# Weighing mutations in an antibody Fv against a glutaredoxin related protein

The target is a glutaredoxin related protein from Bacillaceae.

Target sequence: MKIVLYSKENCCLCDEAKDILRELQVEWEEVDIYKDERLLERYHLMIPVIEMNGDIVAYGRIHKDVIRKRLQQIRSS

Starting Fv, with VH and VL each numbered sequentially: VH: QVQLVQSGAEVKKPGASVKVSCKAFGYTSTDAYIHWVRQAPGQGLEWVGWIDLENGDTNYAQKFQGRVTMTRDTSISTAYMELSRLRSDDTAVYYCARLEVREPDEAIWGQGTMVTVSS VL: DIQMTQSPSSVSASVGDRVTIACRASESVEAVLNWYQQRPGKAPQLLIYAAGTLGSGVPSRFSGSGSGTDFTLTINSLQPEDFATYYCQQTWADEKTFGGGTKLEIK

The predicted pose of the binder on its target:
């Protein structure tokens, strides 16, 4: 399972998203959208964005129970 | 940008297998997923599964579990979907779609491969 | 798996009309809902992702809204090139599911 967090520096909502991912004890790749013009164009109004297995699963204000539900569904196989 | 080209149309008898290819041209990265989606004539879209190009992990829709196998050969930028024990209701256009992990809003679709199963 | 129900199954409309298409999930898919456009004889194309975000190059006359179980796609000034079939898709669960489609025809 691959988890990606699209973020930027000095982002309170991104910090909250990281705290949630730590509490759920998952590993993730963090991608700074300011290092890629295409990512910046796409996500600057949506960050933080959480992607799991290639699909966006949450963005903006991240809720722990939403992420937990998604993790449980992935484990159904 | 990336372009996906699928193998040509196939006509098969019930009980046979078919293997459809999906070759990427342009830029290729293994940090992506190939999804397979089919569409029976006059019907809607049906998700078949995906393959992770990086590690070869797969996820199949339950309906196809045990009959479908997805593989890839990264040296030639090609993904494959094989469907076995074909039935007449497997007659459909089979599409591949590529997702890059960094570009989730840009699904790039192949042109589709018609698979006809008839006795 | 999560069932997706689209309504209506078809609609006839004129150029310039406003058209709304509904998609309902059998259980919450949060905001993880895509819309696709498929023109006759062509592969589907991404129109909207994350319920309301326009895909790359998609005209602003398209909009999406909703969360949980109830979603809508709206076309605010129908153009000749918009006559196609539209599909919603949830990607919330591991098993992705599409709605049955809505065929939009010119009157």
């Amino acid at each position: 399972m691959k988890i990606v967090l699209y973020s930027k520096e000095n982002c309170c909502l991104c910090d909250e998203a990281k705290d949630i991912l730590r509490e759920l004890q998952v590993e993730w790749e963090e991608v700074d959208i300011y290092k890629d013009e295409r990512l910046l164009e796409r996500y600057h109004l949506m960050i933080p964005v959480i992607e799991m297995n290639g699909d966006i699963v949450a963005y903006g204000r991240i809720h722990k129970d939403v992420i937990r539900k998604r993790l449980q569904q992935i484990r159904s196989s | 940008q990336v372009q996906l080209v699928q193998s040509g149309a196939e006509v098969k008898k019930p009980g046979a297998s078919v293997k459809v290819s999906c070759k990427a041209f342009g830029y290729t990265s293994t940090d992506a997923y190939i999804h397979w989606v089919r569409q029976a004539p006059g019907q809607g879209l049906e998700w078949v599964g995906w393959i992770d190009l990086e590690n070869g992990d797969t996820n199949y829709a339950q309906k196809f579990q045990g009959r479908v196998t997805m593989t890839r050969d990264t040296s030639i930028s090609t993904a494959y979907m094989e469907l076995s024990r074909l039935r007449s209701d497997d007659t459909a256009v089979y599409y591949c779609a590529r997702l890059e992990v960094r570009e989730p809003d840009e699904a790039i679709w192949g042109q589709g491969t018609m698979v006809t199963v008839s006795s | 798996d999560i069932q997706m129900t689209q309504s209506p199954s078809s609609v006839s409309a004129s150029v310039g009309d406003r058209v709304t298409i509904a998609c309902r999930a059998s259980e919450s898919v949060e905001a993880v809902l895509n819309w696709y456009q498929q023109r006759p004889g062509k592969a589907p194309q991404l129109l909207i992702y994350a319920a309301g975000t326009l895909g790359s190059g998609v005209p602003s006359r398209f909009s999406g809204s909703g969360s949980g179980t109830d979603f809508t796609l709206t076309i605010n000034s129908l153009q000749p090139e918009d006559f196609a079939t539209y599909y919603c898709q949830q990607t919330w669960a591991d098993e992705k599911t599409f709605g049955g489609g809505t065929k939009l025809e010119i009157k």

Every structure here, and every gain, loss or tie in binding, is computed rather than measured.

## Candidate 1

Problem: Is phenylalanine in place of VL Val32, with glutamine in place of VL Trp92, deleterious to binding?

Solution: Yes, it is predicted to be, so the starting design remains the baseline. There, Val32 rests against target Val57, while Trp92 spreads across target Val66, Lys69, Arg70 and Gln73. The candidate cannot be placed reliably. Crowding by phenylalanine or loss of the broad tryptophan ring could be responsible.

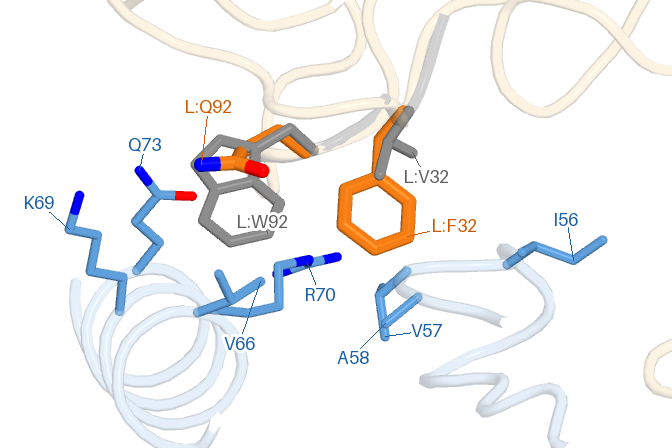
Phenylalanine at VL 32 and glutamine at VL 92 (orange) overlay the old side chains (gray) in the earlier pose, with target Val57, Val66 and Arg70 in blue. These views use one predicted model apiece and draw its polar contacts as dashes; the text goes by what most predictions agree on, which may be fewer bonds.

## Candidate 2

Problem: Would glycine in place of VH Arg102 hurt how this binder sticks to the target?

Solution: Yes, it is predicted to hurt, and the baseline stays. Arg102 forms a salt bridge with target Glu29. Glycine cannot, and may also loosen CDR-H3, though no dependable pose emerges to show this.

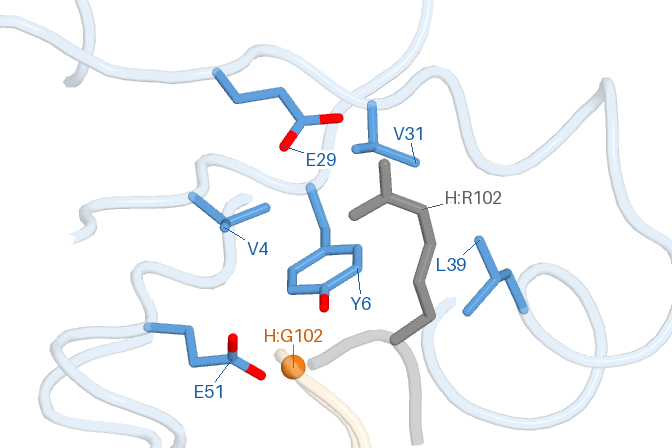
Glycine replacing VH Arg102 is laid onto the earlier pose near target Val4, Glu29 and Glu51.

## Candidate 3

Problem: How would you summarise the binding consequence of arginine in place of VH Glu103 and threonine in place of VL Asp94?

Solution: Greatly enhanced predicted binding; both mutations enter the baseline. Asp94 paired with target Arg70 and touched Ile74, whereas Thr94 hydrogen-bonds with target Gln73 and lies against Ser77. Arg103 trades a salt bridge to target Arg38 for a like-charge approach, which hardly explains a gain. However, neighbouring VH Arg102 picks up target Val4 and Glu51, so the loop may settle better despite losing contacts with target Tyr6 and Tyr43. Neither mutation can be credited alone.

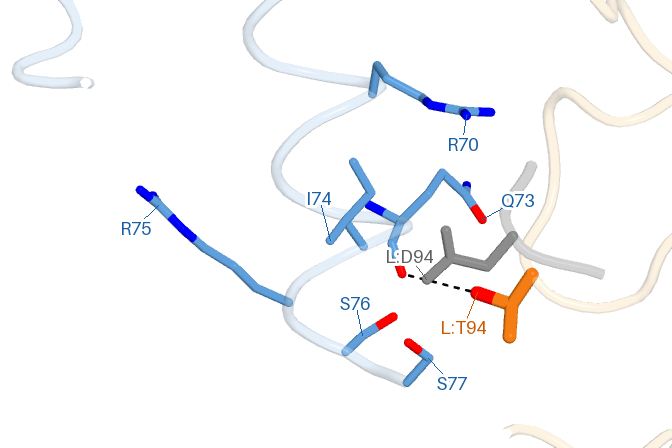
Threonine replacing VL Asp94 appears with target Arg70, Gln73 and Ser77.

## Candidate 4

Problem: Is asparagine in place of VH Asp52, with lysine in place of VH Arg102, deleterious to binding?

Solution: Yes, severely so in the prediction, and both are dropped. Asp52 pairs with target Lys2, and Arg102 reaches target Val4, Glu29 and Glu51. Without a trustworthy pose, we can only reason that asparagine forfeits a charge pair, while lysine keeps its charge but lacks arginine's flat, branched tip.

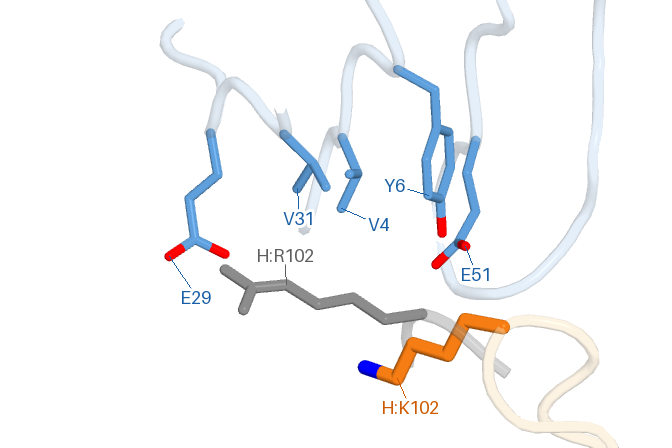
Lysine replacing VH Arg102 is laid onto the earlier pose beside target Val4, Glu29 and Glu51.

## Candidate 5

Problem: Would leucine in place of VH Tyr33 hurt the binder's grip?

Solution: Yes, it is predicted to hurt badly, so tyrosine stays. Tyr33 both leans on target Asn53 and hydrogen-bonds to it. Leucine has neither ring nor hydroxyl and presumably fits less well, but its complex is too uncertain to inspect.

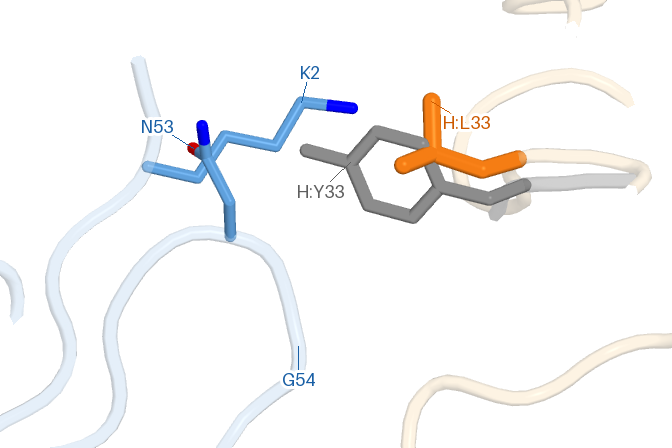
Leucine replacing VH Tyr33 is laid onto the earlier pose by target Lys2, Asn53 and Gly54.

## Candidate 6

Problem: What, in short, is the binding consequence of lysine in place of VH Asn59 and valine in place of VH Pro104?

Solution: Enhanced binding is predicted, and both are carried forward. Pro104 touched only target Ile56; Val104 covers Glu51 and Gly54 as well. Asn59 hydrogen-bonded to target Ser77, whereas Lys59 merely grazes it and Ile74. The wider valine packing seems the likelier cause, although the mutations arrive together.

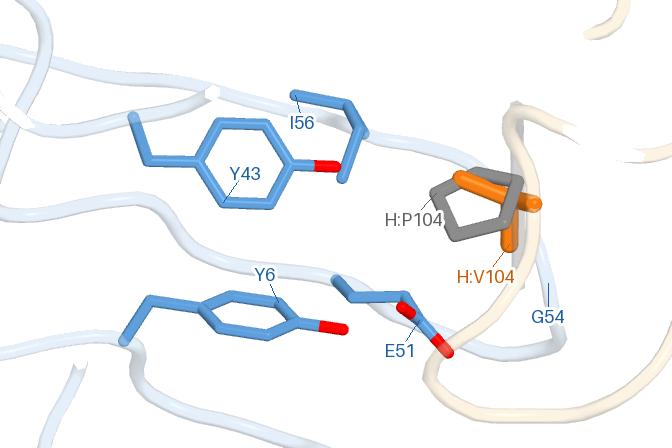
Valine replacing VH Pro104 is shown with target Glu51, Gly54 and Ile56.

## Candidate 7

Problem: Is isoleucine in place of VL Ala31 deleterious to binding?

Solution: No; it is predicted to be advantageous and joins the baseline. Alanine made no lasting contact, but isoleucine reaches Val57, Ala58 and Tyr59 along a target strand. The larger hydrophobic side chain probably buries surface that alanine left uncovered.

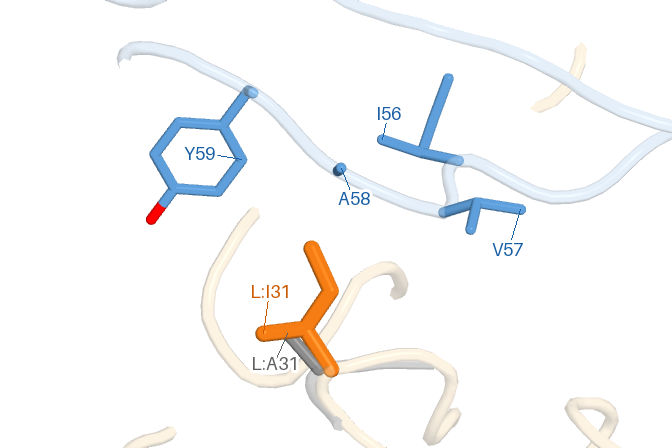
Isoleucine replacing VL Ala31 is shown with target Val57, Ala58 and Tyr59.

## Candidate 8

Problem: Would serine in place of VL Val32, with arginine in place of VL Ser56, hurt how the binder sticks?

Solution: Yes, a large loss is predicted, and neither is kept. Valine's packing against target Asp55 and Val57 gives way to a serine hydrogen bond with the backbone of target Ile56. Ser56 only brushed target Arg42, while Arg56 brings positive charge near target Arg38. Hydrogen bonds from VL Tyr49 and Thr91 also disappear. Lost packing and repulsion could both contribute.

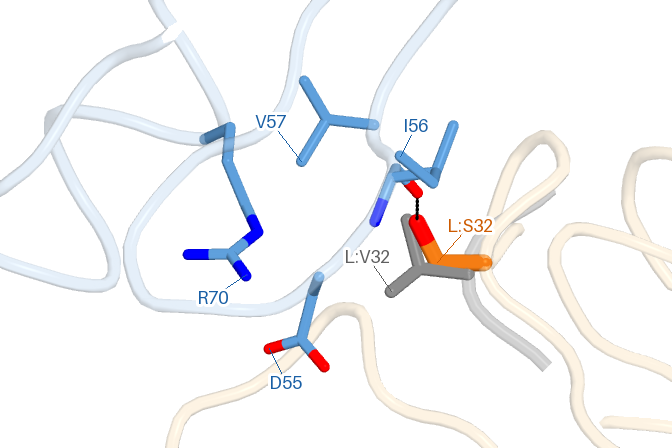
Serine replacing VL Val32 appears with target Asp55, Ile56 and Val57.

## Candidate 9

Problem: How would you summarise binding with arginine in place of VH Asp31 and serine in place of VL Thr53?

Solution: Essentially unaltered in the prediction, so the baseline stands. Asp31 paired with target Lys2, and Arg31 pairs with target Glu29 instead, so one salt bridge may compensate for the other. Threonine and serine at VL 53 both just skim target Met46.

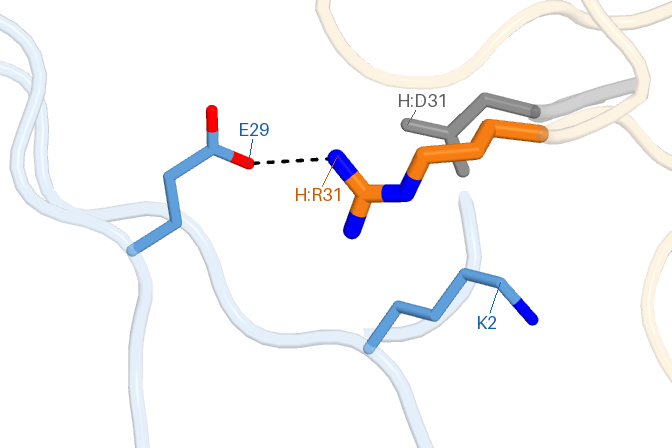
Arginine replacing VH Asp31 is drawn with target Lys2 and Glu29.

## Candidate 10

Problem: Is phenylalanine in place of VH Tyr33, with asparagine in place of VL Thr94, deleterious to binding?

Solution: No, it is computed to be neutral, leaving the baseline unchanged. Phe33 loses the hydrogen bond to target Asn53 but still lies against it and Lys2. Asn94 keeps the bond to the backbone of target Gln73 while losing Ser77. Given the leucine result, the ring at VH 33 appears to matter more than the hydroxyl.

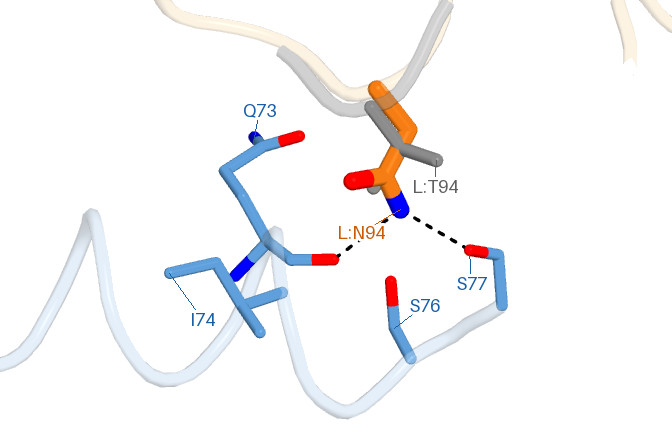
Asparagine replacing VL Thr94 is drawn with target Gln73 and Ser77.

## Candidate 11

Problem: Would aspartate in place of VH Val101, with glutamine in place of VL Ser56, hurt the binder's hold?

Solution: Yes, it is expected to hurt greatly, and both are discarded. Val101 rested against target Lys2. The binder now sits differently, with Asp101 faintly touching target Leu45 and Tyr59 and Gln56 making no steady contact. A charge may be costly where valine packed, though that mutation is not isolated.

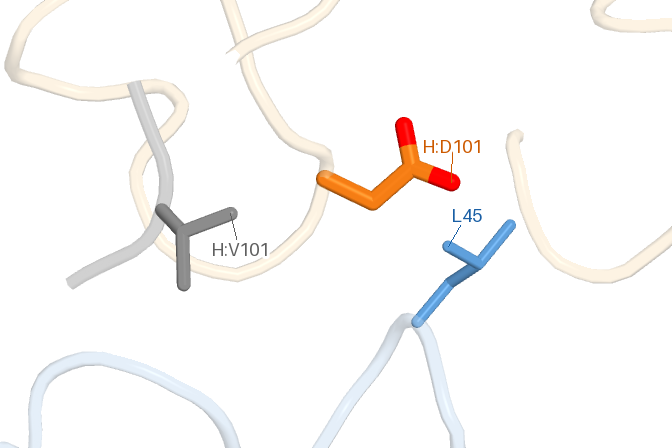
Aspartate replacing VH Val101 appears near target Leu45, with the old binder laid onto the new pose.

## Candidate 12

Problem: What is the binding consequence of asparagine in place of VH Asp52 and isoleucine in place of VL Thr91?

Solution: Sharply reduced predicted binding, so the baseline holds. Asp52 bridged to target Lys2, and Thr91 hydrogen-bonded to target Asp55 and, through its backbone, Arg70. The pose changes, and neither replacement finds a stable partner. Both candidates carrying Asn52 fare badly, which suggests the charge matters without proving it.

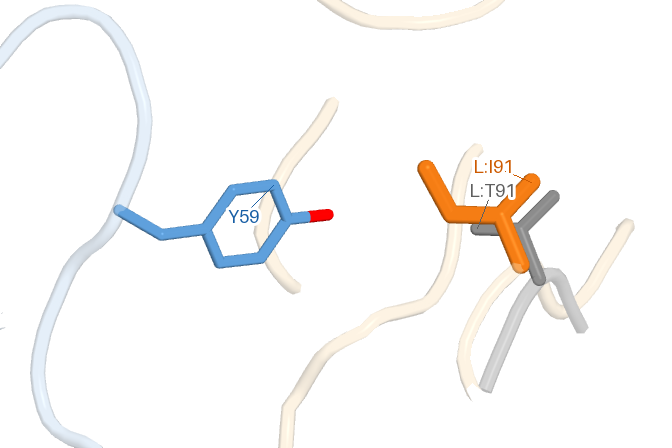
Isoleucine replacing VL Thr91 appears with target Tyr59, the old binder laid onto the new pose.

## Candidate 13

Problem: Is phenylalanine in place of VH Tyr33, with lysine in place of VL Ser56, deleterious to binding?

Solution: No, the prediction is neutral, and the baseline stays. Phe33 again preserves the packing against target Lys2 and Asn53. Lys56 approaches target Arg38, and VL Tyr49 and Leu54 lose hydrogen bonds to target Arg42, apparently at little cost. This tolerance hints that the large losses in candidates 8 and 11 owe more to VL Ser32 and VH Asp101.

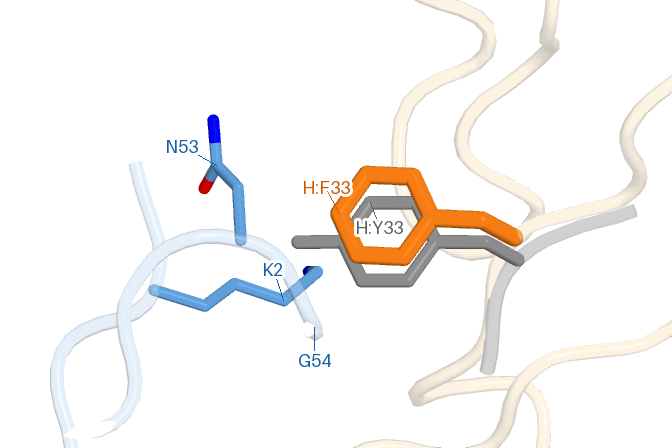
Phenylalanine replacing VH Tyr33 is shown with target Lys2, Asn53 and Gly54.

## Candidate 14

Problem: Would asparagine in place of VH Lys59, with methionine in place of VL Thr53, hurt how the binder sticks?

Solution: No, no real effect is predicted, and neither is adopted. Asn59 hydrogen-bonds to target Ser77, as Lys59 does in the current baseline. Met53 settles against target Tyr43 and Met46, where threonine made little contact, but VL Ile31 loses target Ala58. Restoring Asn59 without evident cost fits the idea that VH Val104 drives the gain in candidate 6.

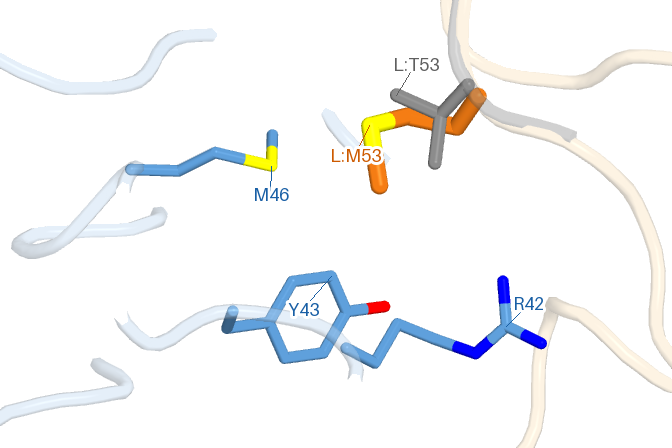
Methionine replacing VL Thr53 is shown with target Arg42, Tyr43 and Met46.

## Candidate 15

Problem: How would you summarise binding with isoleucine in place of VH Asp105?

Solution: Reduced, by prediction, so aspartate stays. Asp105 forms salt bridges with Arg38 and Arg42 on a target helix, whereas isoleucine holds no contact. VH Val104 also leaves target Glu51, Gly54 and Ile56. VH Glu106 picks up target Arg42, but seemingly cannot make up the difference.

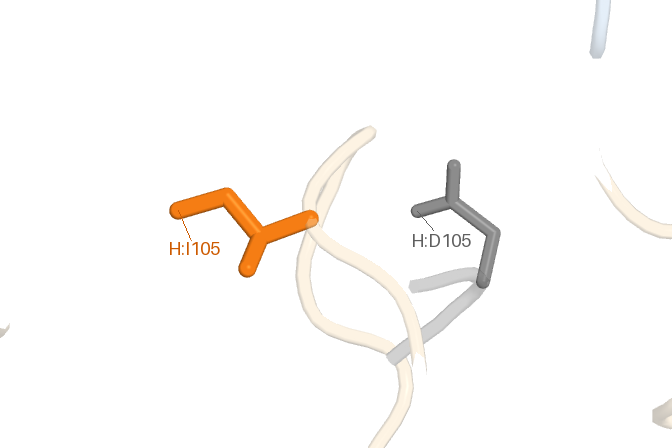
Isoleucine replacing VH Asp105 is shown with the old binder laid onto the new pose and no target residue close enough to draw.

## Candidate 16

Problem: Is serine in place of VH Leu99 deleterious to binding?

Solution: No, it is modelled as neutral, and leucine is retained. Either side chain only grazes target Gly54, so there is probably little to lose.

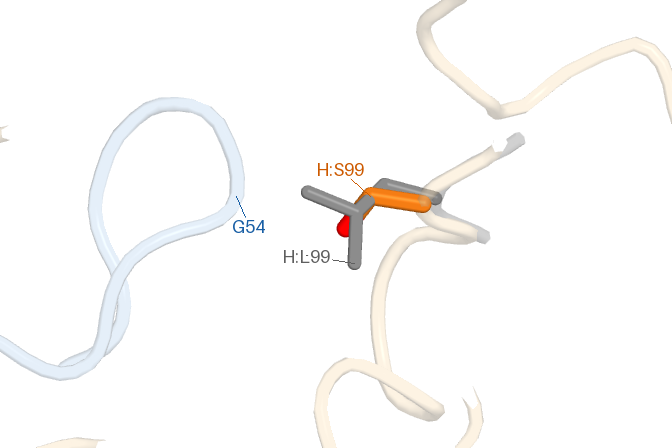
Serine replacing VH Leu99 is drawn with target Gly54.

## What the target wants

Candidate 7 is the best overall, with predicted binding far better than the start's. It carries VH Lys59, Arg103 and Val104, and VL Ile31 and Thr94.

Final sequence: VH: QVQLVQSGAEVKKPGASVKVSCKAFGYTSTDAYIHWVRQAPGQGLEWVGWIDLENGDTKYAQKFQGRVTMTRDTSISTAYMELSRLRSDDTAVYYCARLEVRRVDEAIWGQGTMVTVSS VL: DIQMTQSPSSVSASVGDRVTIACRASESVEIVLNWYQQRPGKAPQLLIYAAGTLGSGVPSRFSGSGSGTDFTLTINSLQPEDFATYYCQQTWATEKTFGGGTKLEIK

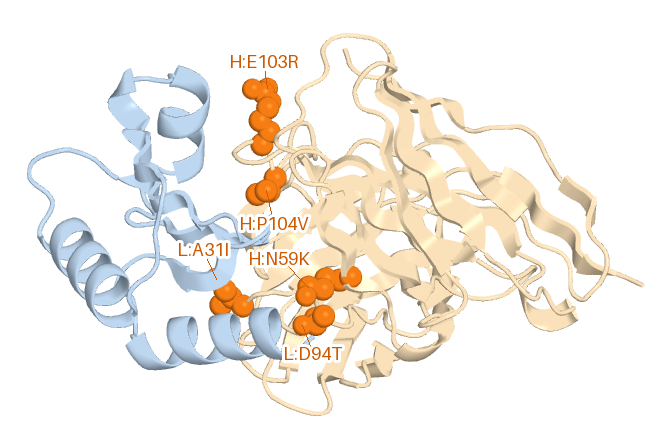
The whole final complex shows the target in pale blue, the binder in pale orange and the mutated side chains as orange spheres.

The predictions favor hydrophobic side chains at VL 31, VL 32 and VH 104, covering the target from Glu51 to Tyr59. Around them, they favor complementary charges: VH Arg102 for target Glu29, VH Asp105 for target Arg38 and Arg42, and probably VH Asp52 for target Lys2. VH 33 does best with an aromatic ring. Paired mutations also support, less directly, keeping VL Trp92 against the target's last helix, VL Thr91 bonded to target Asp55, and VH Val101 nonpolar.

The predictions disfavor removing those charge pairs, giving up the rings, or making the packing positions polar. VH 31, 59 and 99 and VL 53 tolerate the replacements tried, with no predicted gain from them that can be singled out.